# Shaping a minibinder against a bacterial phospholipase A2 domain

Our target was a phospholipase A2 domain-containing protein from Bacillales. The site lay along a helical stretch near the end of the sequence shown here, together with nearby loops.

Target sequence: MGNYGKYCGKGNKGGTAIDDLDRACKAHDACFLGMFNVSEKNKKCNIAFVSKLLPIVQKTSITSYKGIYARGALKIFSKNT

The starting minibinder, 69 residues long: SSDDEDPDLSTILKAGKDFAEMMNDELGGSKKVEEAIARLEAAAGDKEKLLKALRDVFDIIADEMAKQS

This is the structural model for those sequences.
């Protein structure tokens, strides 16, 4: 499975986001819907996502699924701004 | 082996592998990522080695995604 919460990963489950990481993923999903779907040169949605991931990484442990997910996403989307 | 695993090591391995496999599917199946996942699995008996392998997995995925953009 590779999903977290309602909005992180593949598929949109809908409903109330379960925590701060899930809310960050929900906002990221919504940003794409509110912008052009071709943003290779303009990655505003990814920049905003990264800024939300930073405090989450600081608050979570590398020994939890949430902490690993947040750190992986932060690393990957930071390089793909 | 897996019989002697610390719960933290098991969690790190499972979460790291699940995340990396999901991202590799998005990439269309990079061999570099597959090899990085294999190294992650091979490091399962040592927390320090596992964390290093996990960082390497994230670095490789980031590099592969950058090449596709």

The binder's first and third helices faced the site. Every structure and outcome here was computed rather than measured, so take each effect on binding as a plausible guess. Each trial mutated the best design so far, which I'll call the current lead.

## Trial 1: I61V

On this prediction, I61V would weaken binding. In the binder's third helix, I61 had rested against target I76, and with valine the binder could not be placed reliably. Valine is just one carbon smaller, so the extra reach probably mattered.

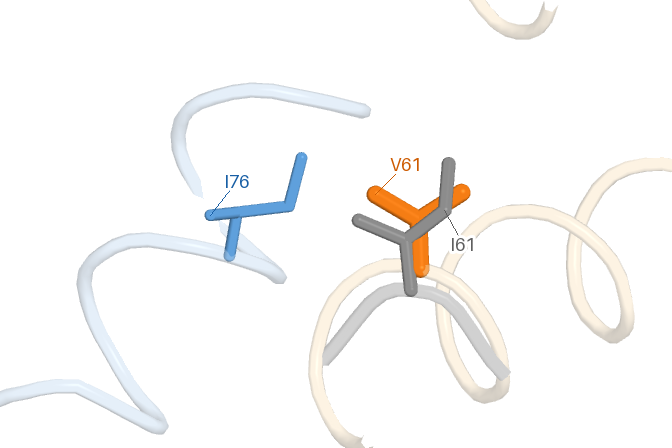
I61V beside target I76, with the old side chain in gray, the new one in orange and the target in blue. The close-ups each come from a single predicted structure, whose polar contacts are dashed; the description keeps to bonds found in a majority of the models.

## Trial 2: A66V

A66V left predicted affinity about level and was not kept. At the end of the third helix, A66 had hydrogen-bonded through its backbone to target N80. Valine only grazed target K79 and N80, so its added bulk apparently found little to do.

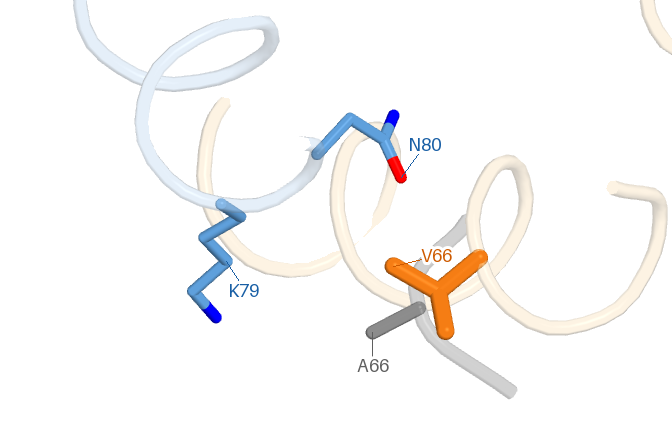
A66V beside target K79 and N80.

## Trial 3: L54P

Against the target, the L54P form was predicted to perform far worse than the current lead. Binder L54 had only brushed target I68, yet the variant had no dependable pose. Proline lacks the backbone hydrogen that a helix needs, so I suspect it disrupted the third helix.

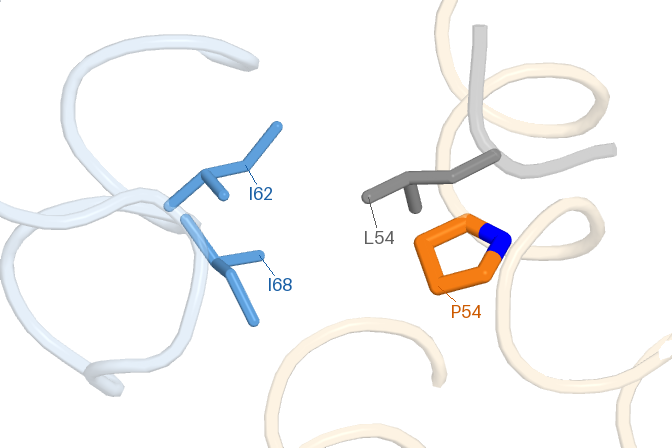
L54P with target I62 and I68.

## Trial 4: F19Y

F19Y was expected to make binding much weaker. From the first helix, F19 had nestled among target Y69, G72, A73 and I76, and with tyrosine the placement became uncertain. The added hydroxyl probably had neither room nor a hydrogen-bonding partner in that greasy hollow.

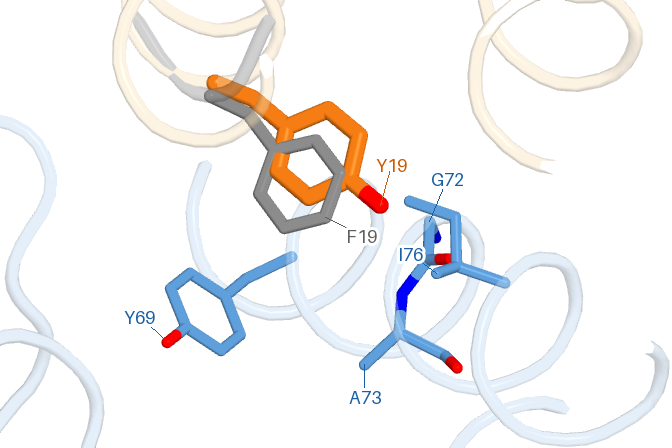
F19Y laid onto the earlier design's pose, with target Y69, G72, A73 and I76.

## Trial 5: A62M

A62M brought a large loss in predicted affinity. This third-helix alanine had sat against target I76 and K79, and methionine gave no convincing complex. Where helices approach closely, a long side chain can prop them apart, and that may have happened here.

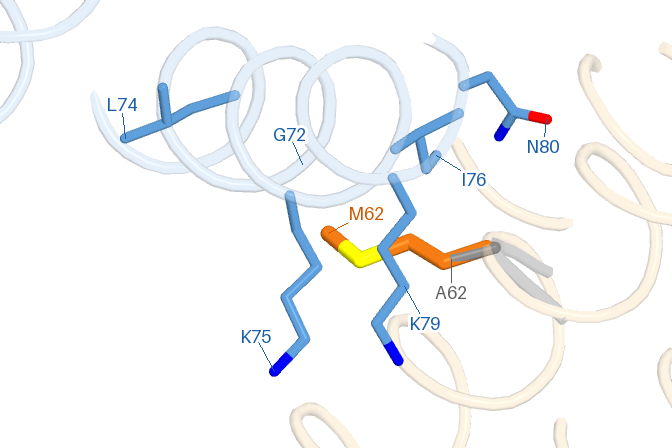
A62M laid onto the earlier pose, near target K75, I76, K79 and N80.

## Trial 6: F19V

The F19V form fared worse than the current lead in the prediction. Without the ring that had met target Y69, G72, A73 and I76, the binder found no clear placement. Valine is hydrophobic too, but was presumably too short to fill the hollow.

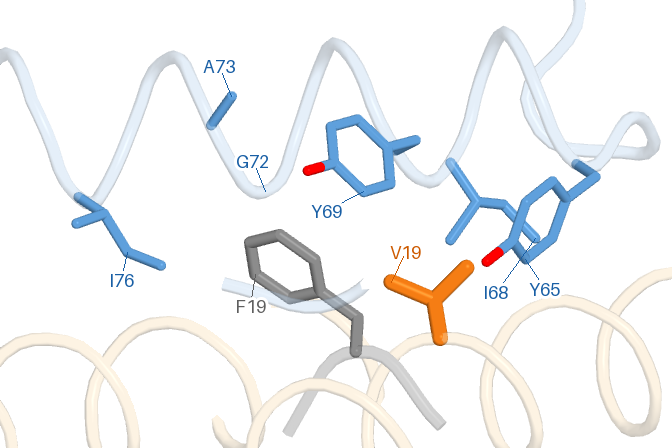
F19V among target Y69, G72, A73 and I76.

## Trial 7: I12L/A15F/K49E/S69E

As modelled, I12L/A15F/K49E/S69E would weaken binding greatly. In the first helix, I12 had touched target T63 and I68, and A15 had touched target Y65 and I68. Binder K49 and S69 had no consistent partners. No trustworthy pose emerged. Crowding by the new phenylalanine seems plausible, but the trial could not separate the mutations.

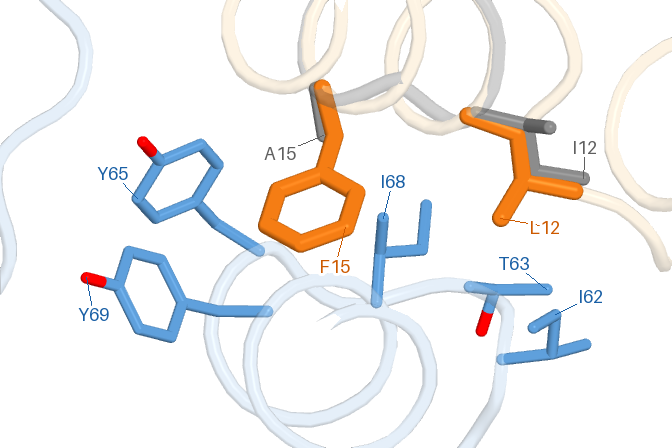
A15F and I12L laid onto the earlier pose, near target T63, Y65 and I68.

## Trial 8: M22Q

With M22Q, predicted affinity fell sharply, and the starting design remained the current lead. In the first helix, M22 had lain against target G2, G9 and Y69, whereas glutamine left the arrangement unresolved. Its length is similar, but its polar amide probably suited that snug packing poorly.

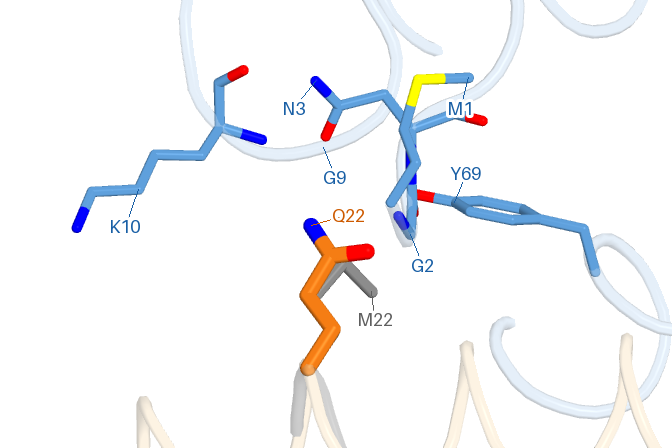
M22Q laid onto the earlier pose, near target G2, G9 and Y69.

## Trial 9: R55D

The R55D form was predicted to outperform the current lead, and it took over. In the third helix, arginine had made no lasting target contact, while aspartate formed a salt bridge with target K75. Binder D18 also gained a hydrogen bond to target Y65. Reversing the charge likely turned repulsion from the lysine into attraction.

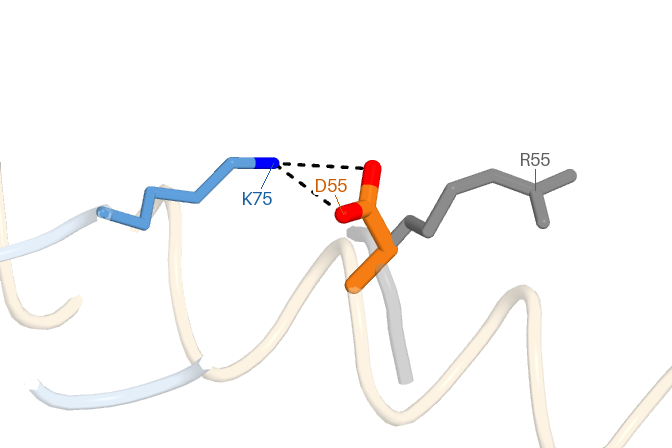
R55D beside target K75.

## Trial 10: A15G

On this prediction, A15G would strengthen binding, and it was carried forward. Alanine had pressed on target Y65 and I68, which glycine only skimmed.

The neighbours shifted too. Binder F19 gained contact with target Y65, binder I12 traded target I68 for I62, and binder T11 traded target S64 for T63. Binder D18 lost its new hydrogen bond. Glycine usually costs a helix some stability, but removing the methyl group may have let this one settle more comfortably.

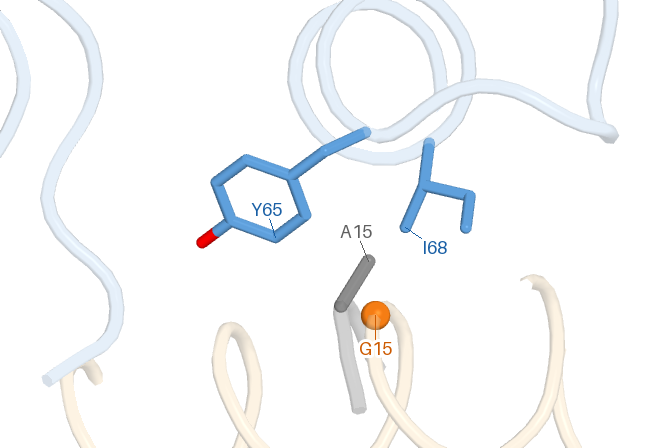
A15G beside target Y65 and I68.

## Trial 11: L51M/F58K/M65L/S69N

L51M/F58K/M65L/S69N produced a steep drop in predicted affinity. Along the third helix, L51 had met target I62, F58 had covered target R71, G72 and K75, and M65 had met target I76 and F77. Binder S69 had no regular partner. The variant could not be positioned with confidence. Replacing a ring with a positive charge beside arginine and lysine looks unfavorable, though F58K was never tested alone.

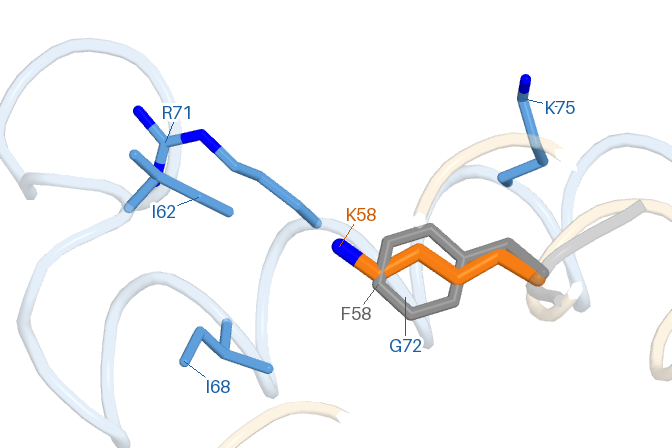
F58K laid onto the earlier pose, near target R71, G72 and K75.

## Trial 12: M22K/M23G/L51Y/D59E

The M22K/M23G/L51Y/D59E form was computed to bind less well than the current lead. At binder position 22, lysine kept target G2 but lost G9 and Y69. At 23, glycine gave up target I76 and just brushed M1 and G2. Binder Y51 still met target I62, and binder E59 kept the salt bridges to target K75 and K79.

Elsewhere, binder D18 and E26 gained hydrogen bonds, while binder F19, D25 and A62 lost their links to target Y65, K10 and N80, respectively. The lost methionine packing may have outweighed the gains, but no single mutation could be blamed.

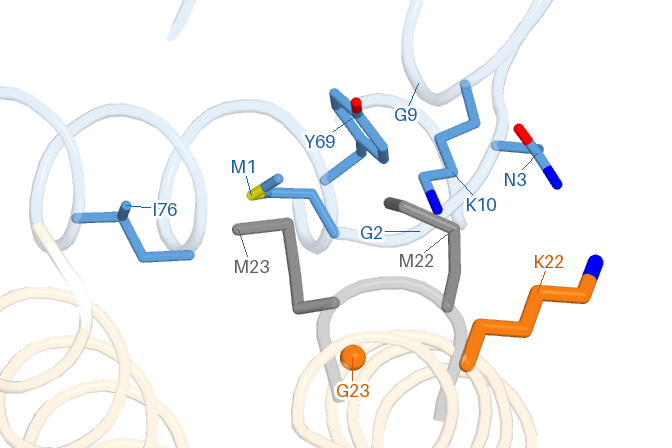
M22K and M23G with target M1, G2, G9, Y69 and I76.

## Trial 13: I12F/F19H/D55E/A62M

I12F/F19H/D55E/A62M was expected to weaken binding severely. It altered binder I12 against target I62 and T63, binder F19 in its hollow, binder D55 opposite target K75, and binder A62 against target I76 and K79. No reliable complex resulted. A62M had already done badly alone, and polar histidine probably suited the hollow poorly, though each mutation's share was unknown.

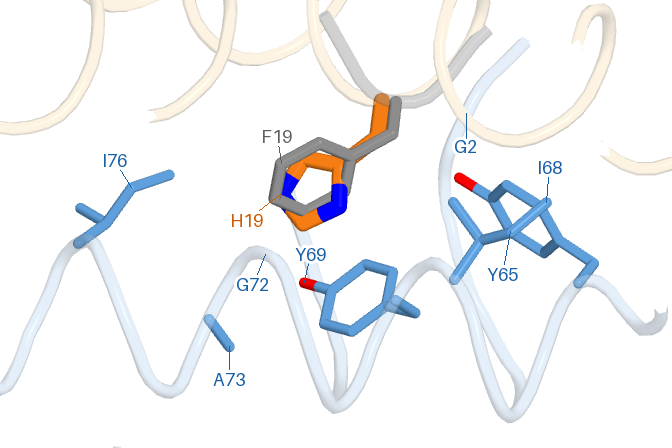
F19H laid onto the earlier pose, with target Y65, Y69, G72 and I76.

## Trial 14: A62P

For A62P, the predicted loss of affinity was large. Proline still touched target I76 and K79, as alanine had. However, binder A66 lost its backbone hydrogen bond to target N80, binder F19 lost target Y65, and binder T11 slipped from target T63 to S64. A distorted third helix could explain changes spread so widely.

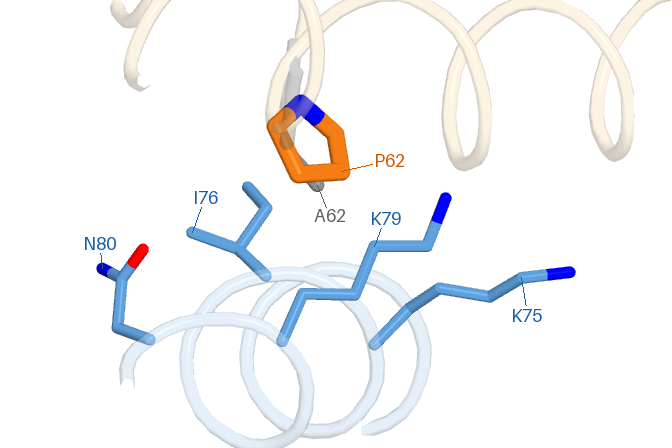
A62P with target K75, I76, K79 and N80.

## Trial 15: D3L/D8S/K47R/L51A

The D3L/D8S/K47R/L51A form did better than the current lead in the prediction, and all four mutations were kept. Binder position 3, in a loop, still had no settled partner, and S8 in the first helix met target T63 as aspartate had. In the third helix, R47 now grazed target I62 and T63, while A51 retained only a trace of leucine's contact with target I62.

Binder F58 gained target I68, and binder A62 gained target K75 but lost its hydrogen bond to target N80. Binder T11 let go of target T63. Perhaps the third helix seated better, but the contacts offered no clear explanation.

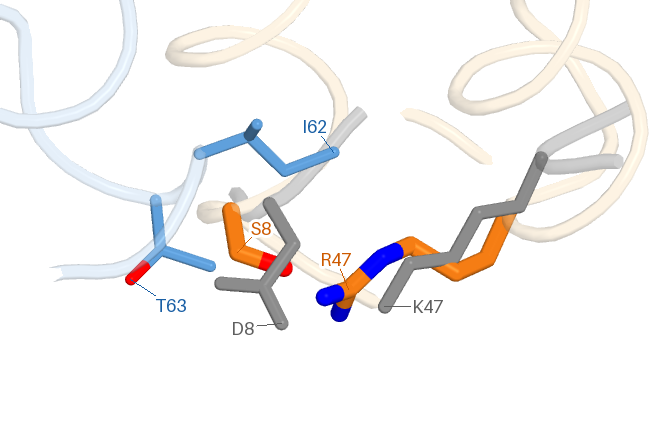
D8S and K47R with target I62 and T63.

## Trial 16: G15A

As modelled, G15A would make binding far weaker, so glycine stayed. The restored methyl group pressed on target Y65 and I68, and binder I12 and L54 both picked up target I68. Yet binder F19 lost target Y65. Notice that added contacts did not help: as in trial 10, glycine seemed to let that phenylalanine sit better.

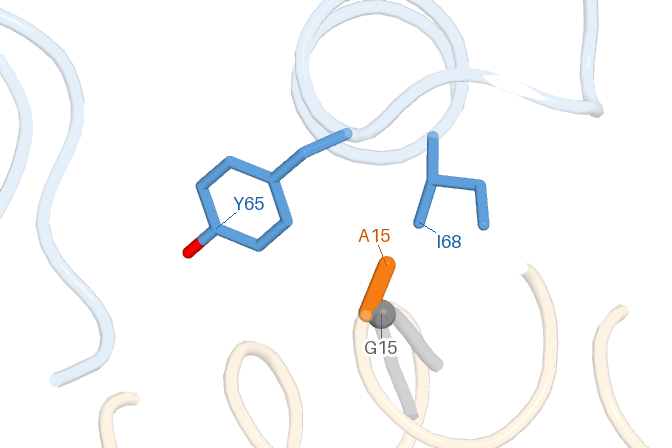
G15A beside target Y65 and I68.

## Trial 17: E5S

E5S gave roughly unchanged predicted affinity and was not adopted. Neither residue at this binder loop position engaged the target consistently. Binder D18 gained contact with target M1, to no evident benefit.

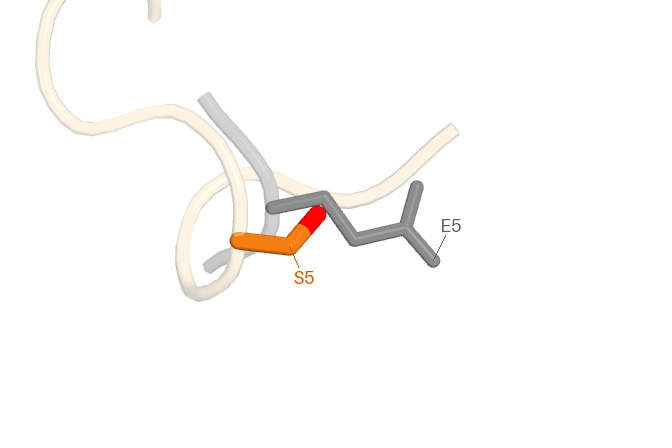
E5S, with no target residue close enough to draw.

## Trial 18: K32E

The K32E form was predicted to perform on a par with the current lead, which stayed. In the second helix, neither lysine nor glutamate held a target contact, so this charge reversal was probably too remote to matter.

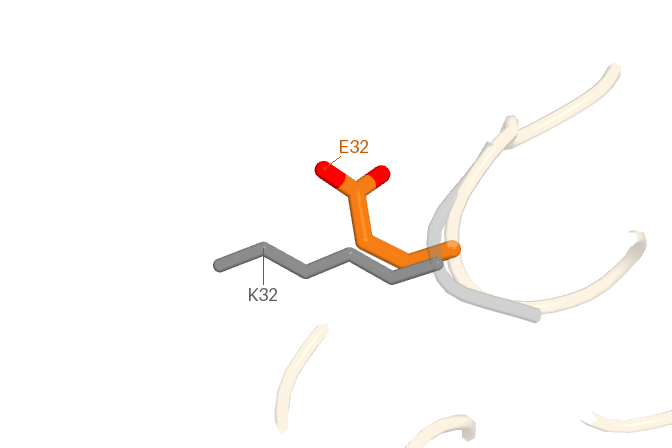
K32E, with no target residue near enough to show.

## Trial 19: I12L/D59E/A66E/S69F

On this prediction, I12L/D59E/A66E/S69F would make binding much weaker. Binder I12 had rested on target I62 and T63, and binder D59 had paired with target K75. Target N80 had received a backbone hydrogen bond from binder A66 and a glancing touch from binder S69. The variant's placement was uncertain, leaving the cause open. I12L had also appeared in trial 7, but never alone.

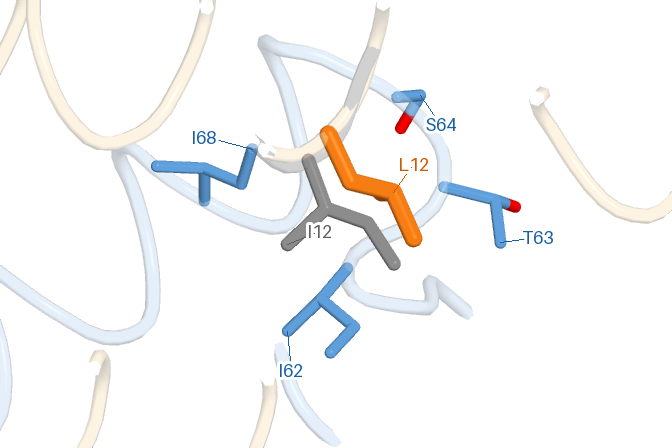
I12L laid onto the earlier pose, with target I62, T63, S64 and I68.

## What this target wants from a binder

The best design overall came from trial 15. It carried D3L/D8S/A15G/K47R/L51A/R55D and was predicted to bind far better than the start, with a confidently modelled interface.

Final sequence: SSLDEDPSLSTILKGGKDFAEMMNDELGGSKKVEEAIARLEAAAGDREKLAKALDDVFDIIADEMAKQS

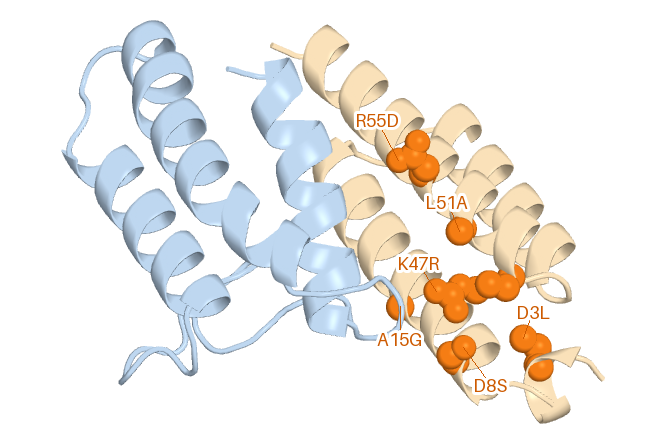
The whole final complex, with the target in pale blue, the binder in pale orange and side chains that differ from the start as orange spheres.

So what did the predictions favor? On the binder's first helix, they favored phenylalanine at 19, against target Y65, Y69, G72 and I76, with glycine at 15 apparently making room. Methionine suited position 22, against target G2 and Y69. Target I76 was also surrounded by binder M23, I61, A62 and M65, with isoleucine preferred to valine at 61 and little alanine preferred at 62.

Beside that hydrophobic core, the predictions favored acids facing the target's lysines: binder D55 and D59 paired with target K75, and binder D63 with target K79, although only D55 was tested alone. Binder F58 lay across target I68, R71, G72 and K75, while binder S8, I12 and L54 met the target's I62–T63 loop.

They disfavored proline in the third helix, bulk at binder positions 15 and 62, a smaller or more polar residue at 19, and a polar one at 22. Single mutations away from the interface, at binder positions 5 and 32, made little predicted difference.